Interviewer: The target is photoactive yellow protein, a bacterial light sensor. The site spans helices, a strand and neighboring loops, and the binder is a nanobody.

Target: MMSFVTAEIDSGLATLSREAADAADFGIVKVDDEGKIELYNKYEAELAGVTPAAAEGRNFFTEIAPCTNNKLFHGRFKSGVEADELDTEFNYTFTYKLRPTNVAIRLKRDKESKSNWVFVKKK

Starting nanobody: QVQLQESGGGLVQPGGSLRLSCAASGFTFSSYFMSWVRQAPGEGREWVSSINPDGALTWYADSVKGRFTIARDNVKNTLYLLMDSLKSDDTAVYYCAKVDYDDYGGYTIYWGQGTQVTVSS

Predicted structure:
């Protein structure tokens, strides 16, 4: 297993606290089925240059990370939500601040809580 | 055809102020994130500031935060950069930029011709 998402976080998504999310050394973004941000941790906030308070309540794909608003990234998310089955990892390039940044991505839907998660690790 | 035309640059003393403008045409301006970047002589382009489509979210490089303000007028299709407390390190050509994202993780950046800002005593 070579996932950058720790087993503790991965197994506890239904009850993941803000404190635990902010302690992680990778980006954690919880979104609803439409992509509206419900939790935005400190790692991702620093990477994107936006505070958690400013990001939460906004759409991740269209308002915070427009580089993800395409068939490859946003489309995978939509398909996974529709199928109630999403757990995929891939490499990607974010362009926050017009700076290409290589990242590892994991998109996961937690069936227990019906919550959706975007995990981001800067390479 | 996307067109971006910067203006408002000039020579200014340290501590001075300038307002840059970027007239946009050839696309639906109000639908896009817009950015300012700058390029000092002999250096690569450095991102300065970005703004989301409705203007509610703004981003700034640490080197300009608290001194520069990005704004947009979606009626006039114009992007602005209000620059205060200018320093010699701010000397650069300033570009307005628009990014298009494709469906497969690619992107294209459109640039204007640039406007020169020179800060010297």
């Amino acid at each position: 297993m070579m996932s950058f998402v720790t087993a503790e976080i991965d197994s506890g998504l239904a009850t993941l606290s803000r404190e635990a999310a902010d302690a992680a050394d990778f980006g954690i973004v919880k979104v609803d089925d439409e992509g509206k941000i419900e939790l935005y941790n400190k790692y991702e906030a620093e990477l994107a240059g936006v505070t958690p308070a400013a990001a939460e309540g906004r759409n991740f794909f269209t308002e915070i990370a427009p580089c993800t608003n395409n068939k490859l990234f946003h489309g995978r998310f939509k398909s996974g939500v529709e199928a109630d089955e999403l757990d995929t990892e891939f490499n990607y390039t974010f362009t926050y601040k017009l700076r290409p940044t290589n990242v590892a991505i994991r998109l996961k839907r937690d069936k227990e809580s019906k919550s959706n998660w975007v995990f981001v690790k800067k390479k | 055809q996307v067109q971006l035309q910067e203006s408002g640059g000039g020579l200014v003393q340290p501590g001075g102020s300038l307002r840059l403008s970027c007239a946009a045409s050839g696309f639906t301006f109000s639908s896009y994130f817009m950015s300012w970047v700058r390029q000092a002589p002999g250096e690569g382009r450095e991102w300065v500031s970005s703004i989301n489509p409705d203007g509610a979210l703004t981003w700034y490089a640490d080197s300009v935060k608290g001194r520069f303000t990005i704004a947009r007028d979606n009626v006039k299709n114009t992007l602005y950069l209000l620059m205060d407390s200018l320093k010699s390190d701010d000397t650069a050509v300033y570009y307005c930029a628009k990014v298009d994202y494709d469906d497969y993780g690619g992107y294209t950046i459109y640039w204007g011709q640039g406007t020169q800002v020179t800060v010297s005593s």

How do they meet?

Designer: The structures and binding changes here are all computed, not measured. Numbering runs sequentially along each chain, without an antibody scheme. The binder's Phe33, in CDR1, rests against target Glu63 and Pro66, while framework Trp47 covers target Lys97 and Leu98. CDR2 meets the target around Ala48 and Arg58, and CDR3 reaches its Asn70 to Leu72 stretch and Thr95.

Interviewer: What does Asn52Phe + Gly105Asn do to the binder?

Designer: It underperforms the start in silico. Both original residues only graze the target. In CDR2, Phe52 now lies against target Arg58 and Glu63, while Asn105 in CDR3 meets target Tyr92 and hydrogen-bonds to the Thr93 backbone. However, CDR3 loses hydrogen bonds to target Asn70 and Leu72, so the added bulk may displace the loop. Neither swap is kept.

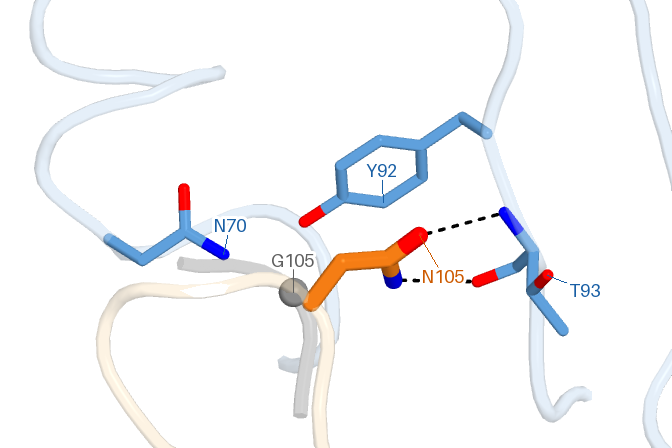
Gly105Asn is shown with the old side chain in gray, the new one in orange, and target Asn70, Tyr92 and Thr93 in blue. Each close-up shows one of several predicted models, with close polar atoms joined by dashes; only those that persist from model to model count as bonds in the text.

Interviewer: And Phe33His?

Designer: It is computed to be about neutral. Histidine keeps the ring contacts with target Glu63 and Pro66 and adds a hydrogen bond to the Glu63 backbone, without evident benefit. The start remains the current lead.

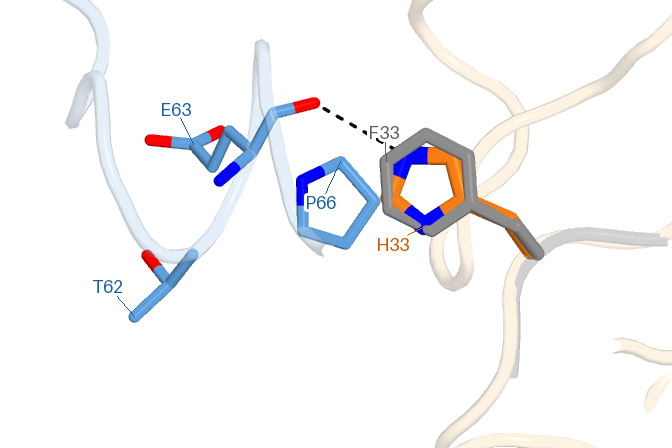
Phe33His is shown with target Thr62, Glu63 and Pro66.

Interviewer: What about Asp54Gly, in CDR2?

Designer: It performs about the same in silico and is not kept. Neither residue holds a lasting contact with the target in this pose.

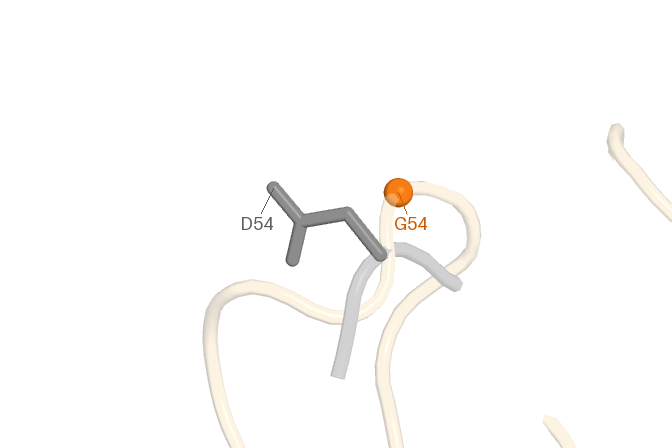
Asp54Gly is shown with no target residue near enough to draw.

Interviewer: How does Tyr101Arg + Tyr104Ser fare in CDR3?

Designer: It is computed to be strongly unfavorable and is dropped. Tyr101 sits against target Pro66 and Cys67 and hydrogen-bonds to Thr95, whereas Tyr104 only brushes the surface. Losing Tyr101 is the likelier cause, but the swaps come together, and the variant cannot be placed reliably.

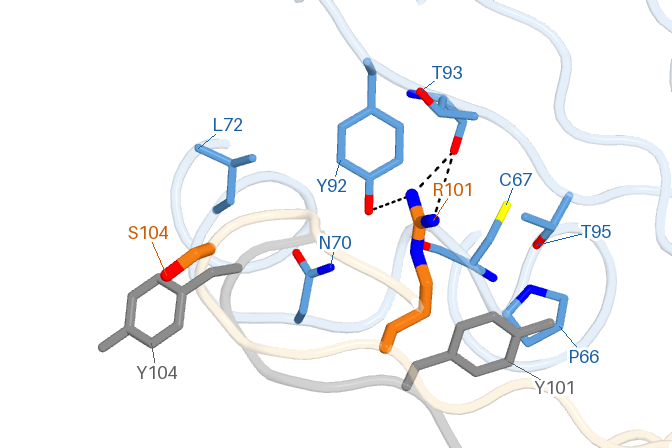
Tyr101Arg + Tyr104Ser is shown with target residues including Pro66, Cys67, Asn70 and Thr95.

Interviewer: What happens with Phe33Gly + Leu57Phe?

Designer: The pair underperforms in silico, so the current lead stands. In CDR2, Leu57 touches target Arg58, and the larger Phe57 also reaches Val50, Ala54 and Ile64. But Gly33 gives up target Glu63 and Pro66, and binder Trp47 leaves target Leu98. Those losses may outweigh the new contacts.

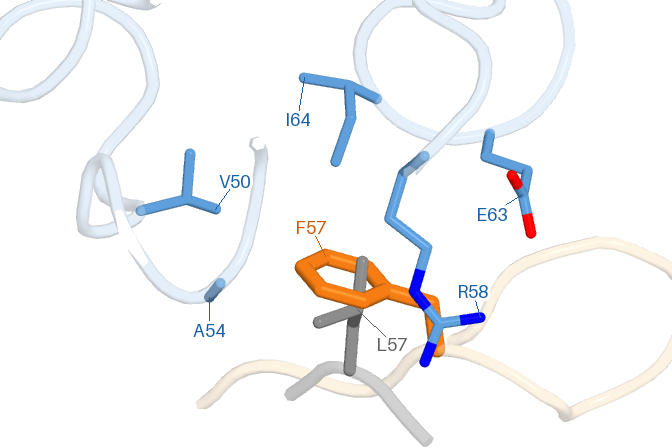
Leu57Phe is shown with target Val50, Ala54, Arg58, Glu63 and Ile64.

Interviewer: And Asn52Ser + Leu57Phe?

Designer: That is computed to be unfavorable too, and is set aside. Ser52 loses a faint contact with target Arg58, Phe57 again spreads over more surface, and binder Asp103 gains a salt bridge to target Lys71. These contacts do not explain the decline.

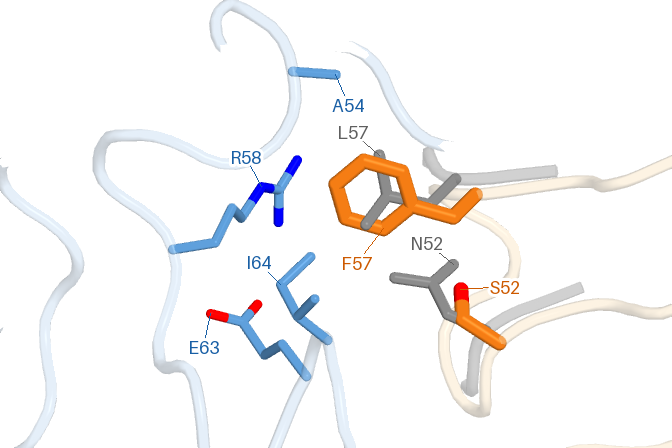
Asn52Ser + Leu57Phe is shown with target Ala54, Arg58, Glu63 and Ile64.

Interviewer: What comes of Leu57Phe + Tyr107Leu?

Designer: It underperforms by a wide margin in silico and is not kept. In the current lead, Leu57 meets target Arg58, and Tyr107 in CDR3 meets target Thr95. The variant's placement is too uncertain to read new contacts, and neither swap can be blamed alone.

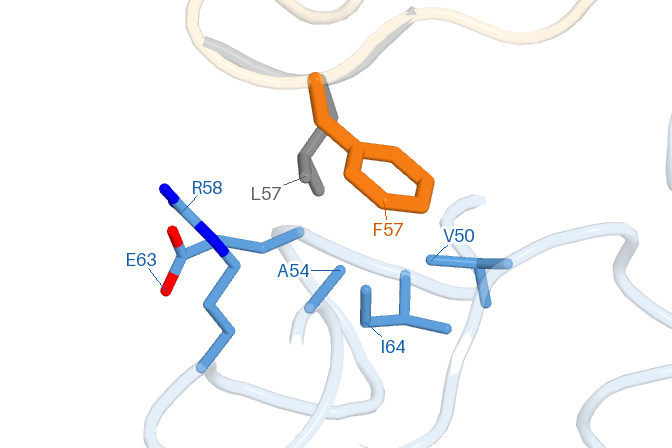
Leu57Phe is shown with the variant laid onto the earlier pose, beside target Val50, Ala54, Arg58, Glu63 and Ile64.

Interviewer: How about Gly105Leu alone?

Designer: It is computed to be strongly unfavorable, so glycine stays. Gly105 skims target Asn70, Leu72 and Tyr92. Leucine finds no stable partner, and binder Asp103 loses its backbone hydrogen bonds to target Lys71 and Leu72. The loop may need glycine's small size or flexibility, which would also fit the trial containing Asn105.

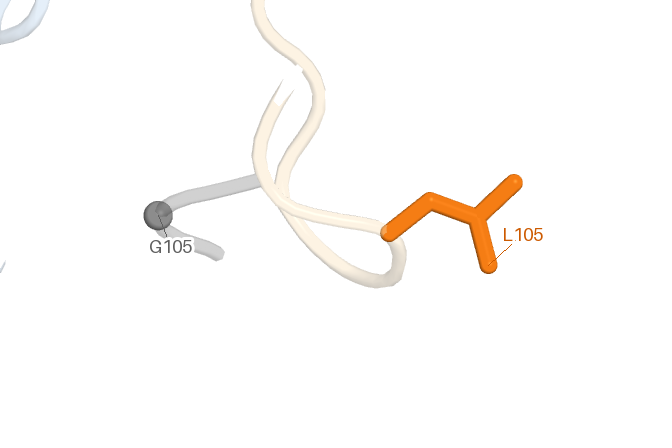
Gly105Leu is shown with the old binder laid onto the new pose and no target residue near enough to draw.

Interviewer: What does Phe33Glu + Asp103Glu do?

Designer: It outperforms the start in silico and becomes the current lead. Glu33 trades the ring's contacts for a hydrogen bond to the backbone of target Lys97, a suitable role for a carboxylate. Glu103 gives up the backbone bonds to target Lys71 and Leu72, only brushing the latter.

CDR2 adjusts too: Asn52 hydrogen-bonds to the target's Glu63 backbone, Pro53 meets target Pro66, and Trp59 moves from target Ala48 and Gly49 to Lys97. The gain may come from this reseating, though the trial does not separate the swaps.

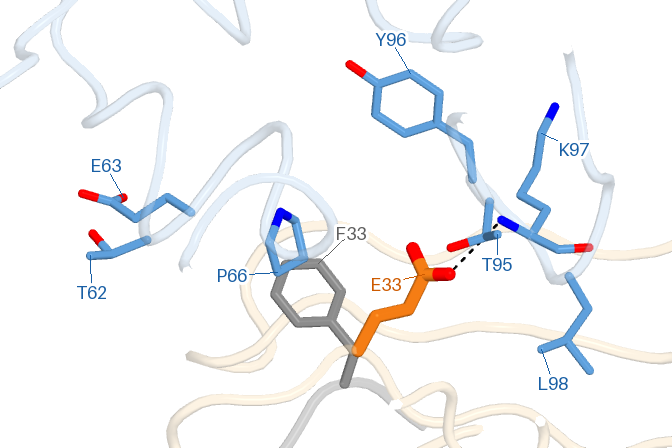
Phe33Glu is shown with target residues including Glu63, Pro66 and Lys97.

Interviewer: And Glu103Arg on that design?

Designer: It underperforms heavily in silico and is dropped. Arg103 restores a backbone bond with target Lys71 but puts positive charges close together. The new contacts of binder Glu33, Asn52 and Pro53 all vanish, suggesting that the reseating is undone.

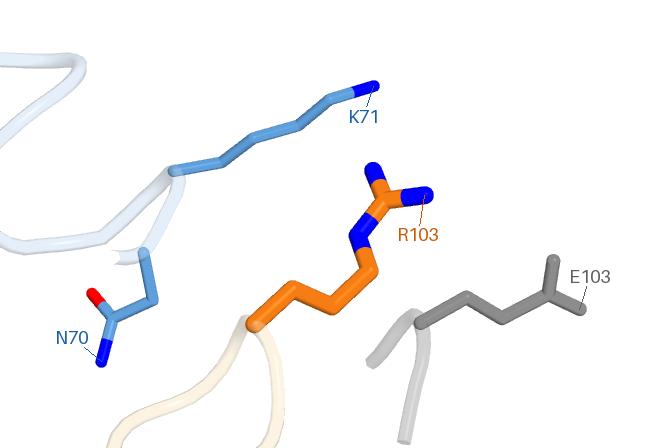
Glu103Arg is shown with the old binder laid onto the new pose, beside target Asn70 and Lys71.

Interviewer: What about Glu33Lys?

Designer: The swap is computed to be strongly unfavorable, and Glu33 stays. Lysine's side chain cannot accept a hydrogen bond from the target's Lys97 backbone, and it only grazes Ile64 and Pro66. Binder Asn52 and Pro53 also lose their holds, so Glu33 plausibly anchors this arrangement.

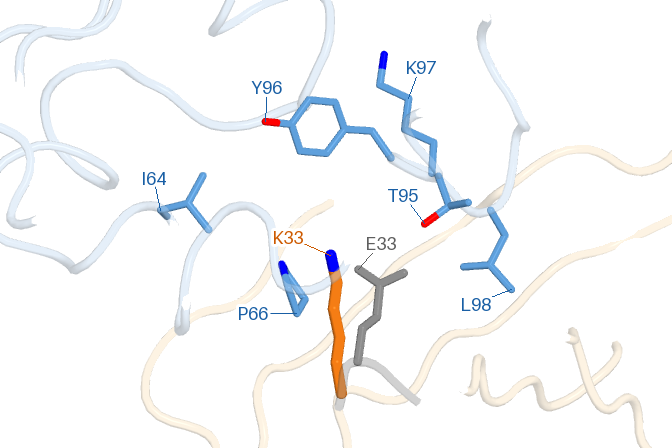
Glu33Lys is shown with target residues including Ile64, Pro66 and Lys97.

Interviewer: How does Asp54Ala fare?

Designer: It underperforms the current lead in silico and is not kept. Asp54 now lies near target Glu63, so removing its negative charge might seem helpful. Yet alanine makes no lasting contact, and binder Glu33 loses its bond to target Lys97. Aspartate may support the pose indirectly.

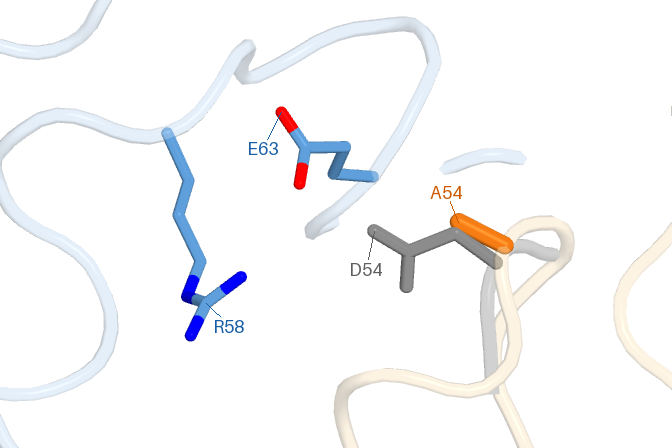
Asp54Ala is shown with target Arg58 and Glu63.

Interviewer: And Asp54Gly in this background?

Designer: Here it is computed to be unfavorable, so Asp54 stays. Glycine likewise removes the charge without finding a partner, and binder Trp59 returns to target Gly49, as it does with alanine. The contacts give no clear cause, but a swap that is neutral in one background can evidently be costly in another.

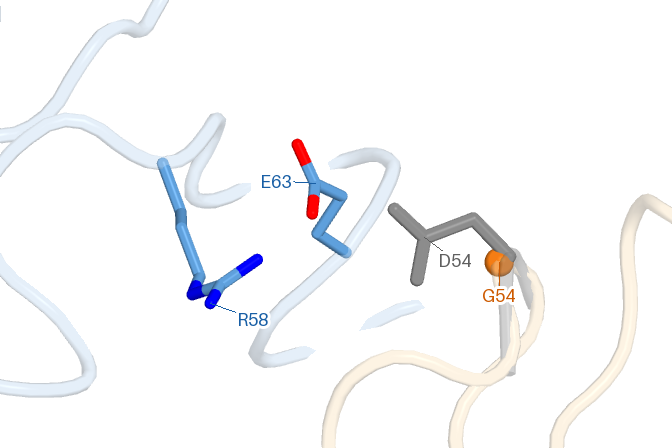
Asp54Gly is shown with target Arg58 and Glu63.

Interviewer: What happens with Tyr107Leu alone?

Designer: It outperforms in silico and is carried forward. Leucine covers target Thr93, Thr95 and Pro100, as tyrosine does in this pose. Binder Ala97 gains target Leu98, although binder Tyr101 loses contacts with target Thr95. A smaller hydrophobic side chain may settle more easily here. The earlier trial with this swap has both Leu57Phe and a different background, and either could explain the contrast.

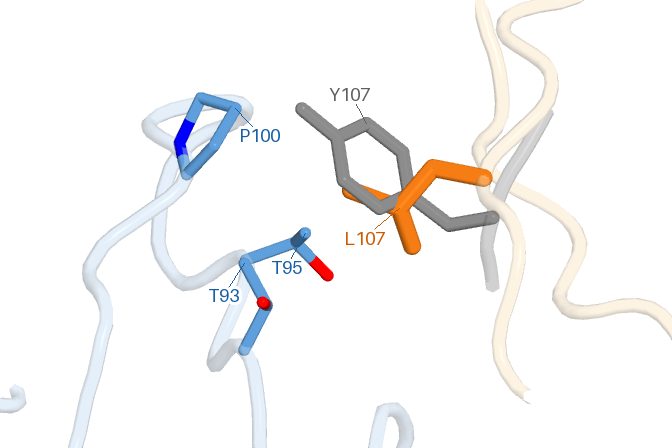
Tyr107Leu is shown with target Thr93, Thr95 and Pro100.

Interviewer: And Val99Ala, in CDR3?

Designer: It is computed to be favorable and becomes the current lead. Alanine keeps valine's contact with target Thr95. Binder Ile109 now reaches target Leu98, while binder Leu107 leaves target Thr93. Trimming the side chain may let the base of the loop close around Leu98.

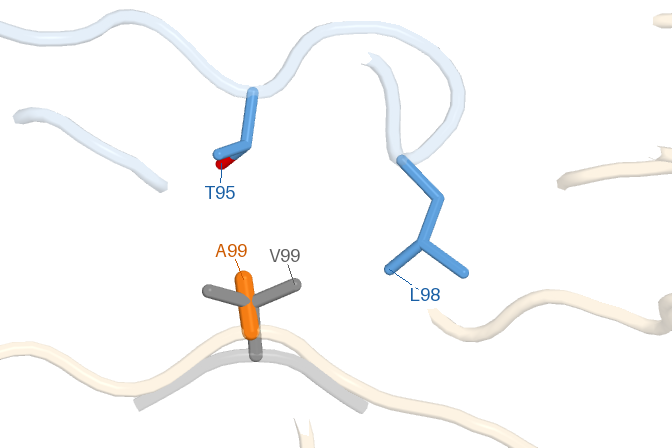
Val99Ala is shown with target Thr95 and Leu98.

Interviewer: Which design is best overall?

Designer: The one carrying Phe33Glu + Val99Ala + Asp103Glu + Tyr107Leu. It far outperforms the start in silico, and its interface is predicted with confidence.

Final nanobody: QVQLQESGGGLVQPGGSLRLSCAASGFTFSSYEMSWVRQAPGEGREWVSSINPDGALTWYADSVKGRFTIARDNVKNTLYLLMDSLKSDDTAVYYCAKADYDEYGGLTIYWGQGTQVTVSS

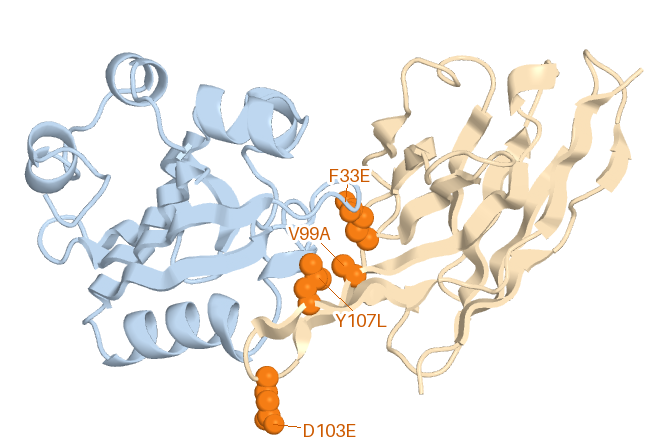
The final complex is shown with the target pale blue, the binder pale orange, and side chains that differ from the start as orange spheres.

Interviewer: So what does this target want from a binder?

Designer: The predictions favor side chains that hydrogen-bond to the target's backbone: Glu33 and Trp47 to its Lys97, Asn52 to its Glu63, Trp59 to its Gly49, and Tyr101 to its Thr93. Tyr101 also lays its ring against target Cys67 and Tyr92.

They also favor compact nonpolar side chains, with Ala99 and Leu107 on target Thr95, Pro53 on target Pro66, and Leu57 on target Arg58. The binder's Ser35, Ile109 and Trp111 gather around target Leu98.

On the binder, they favor keeping Asp54 and Gly105, and avoiding lysine at 33 and arginine at 103. Every variant with Phe57 underperforms in silico, though that swap never appears alone. Extra contacts at one position seem to matter less than how the whole interface sits.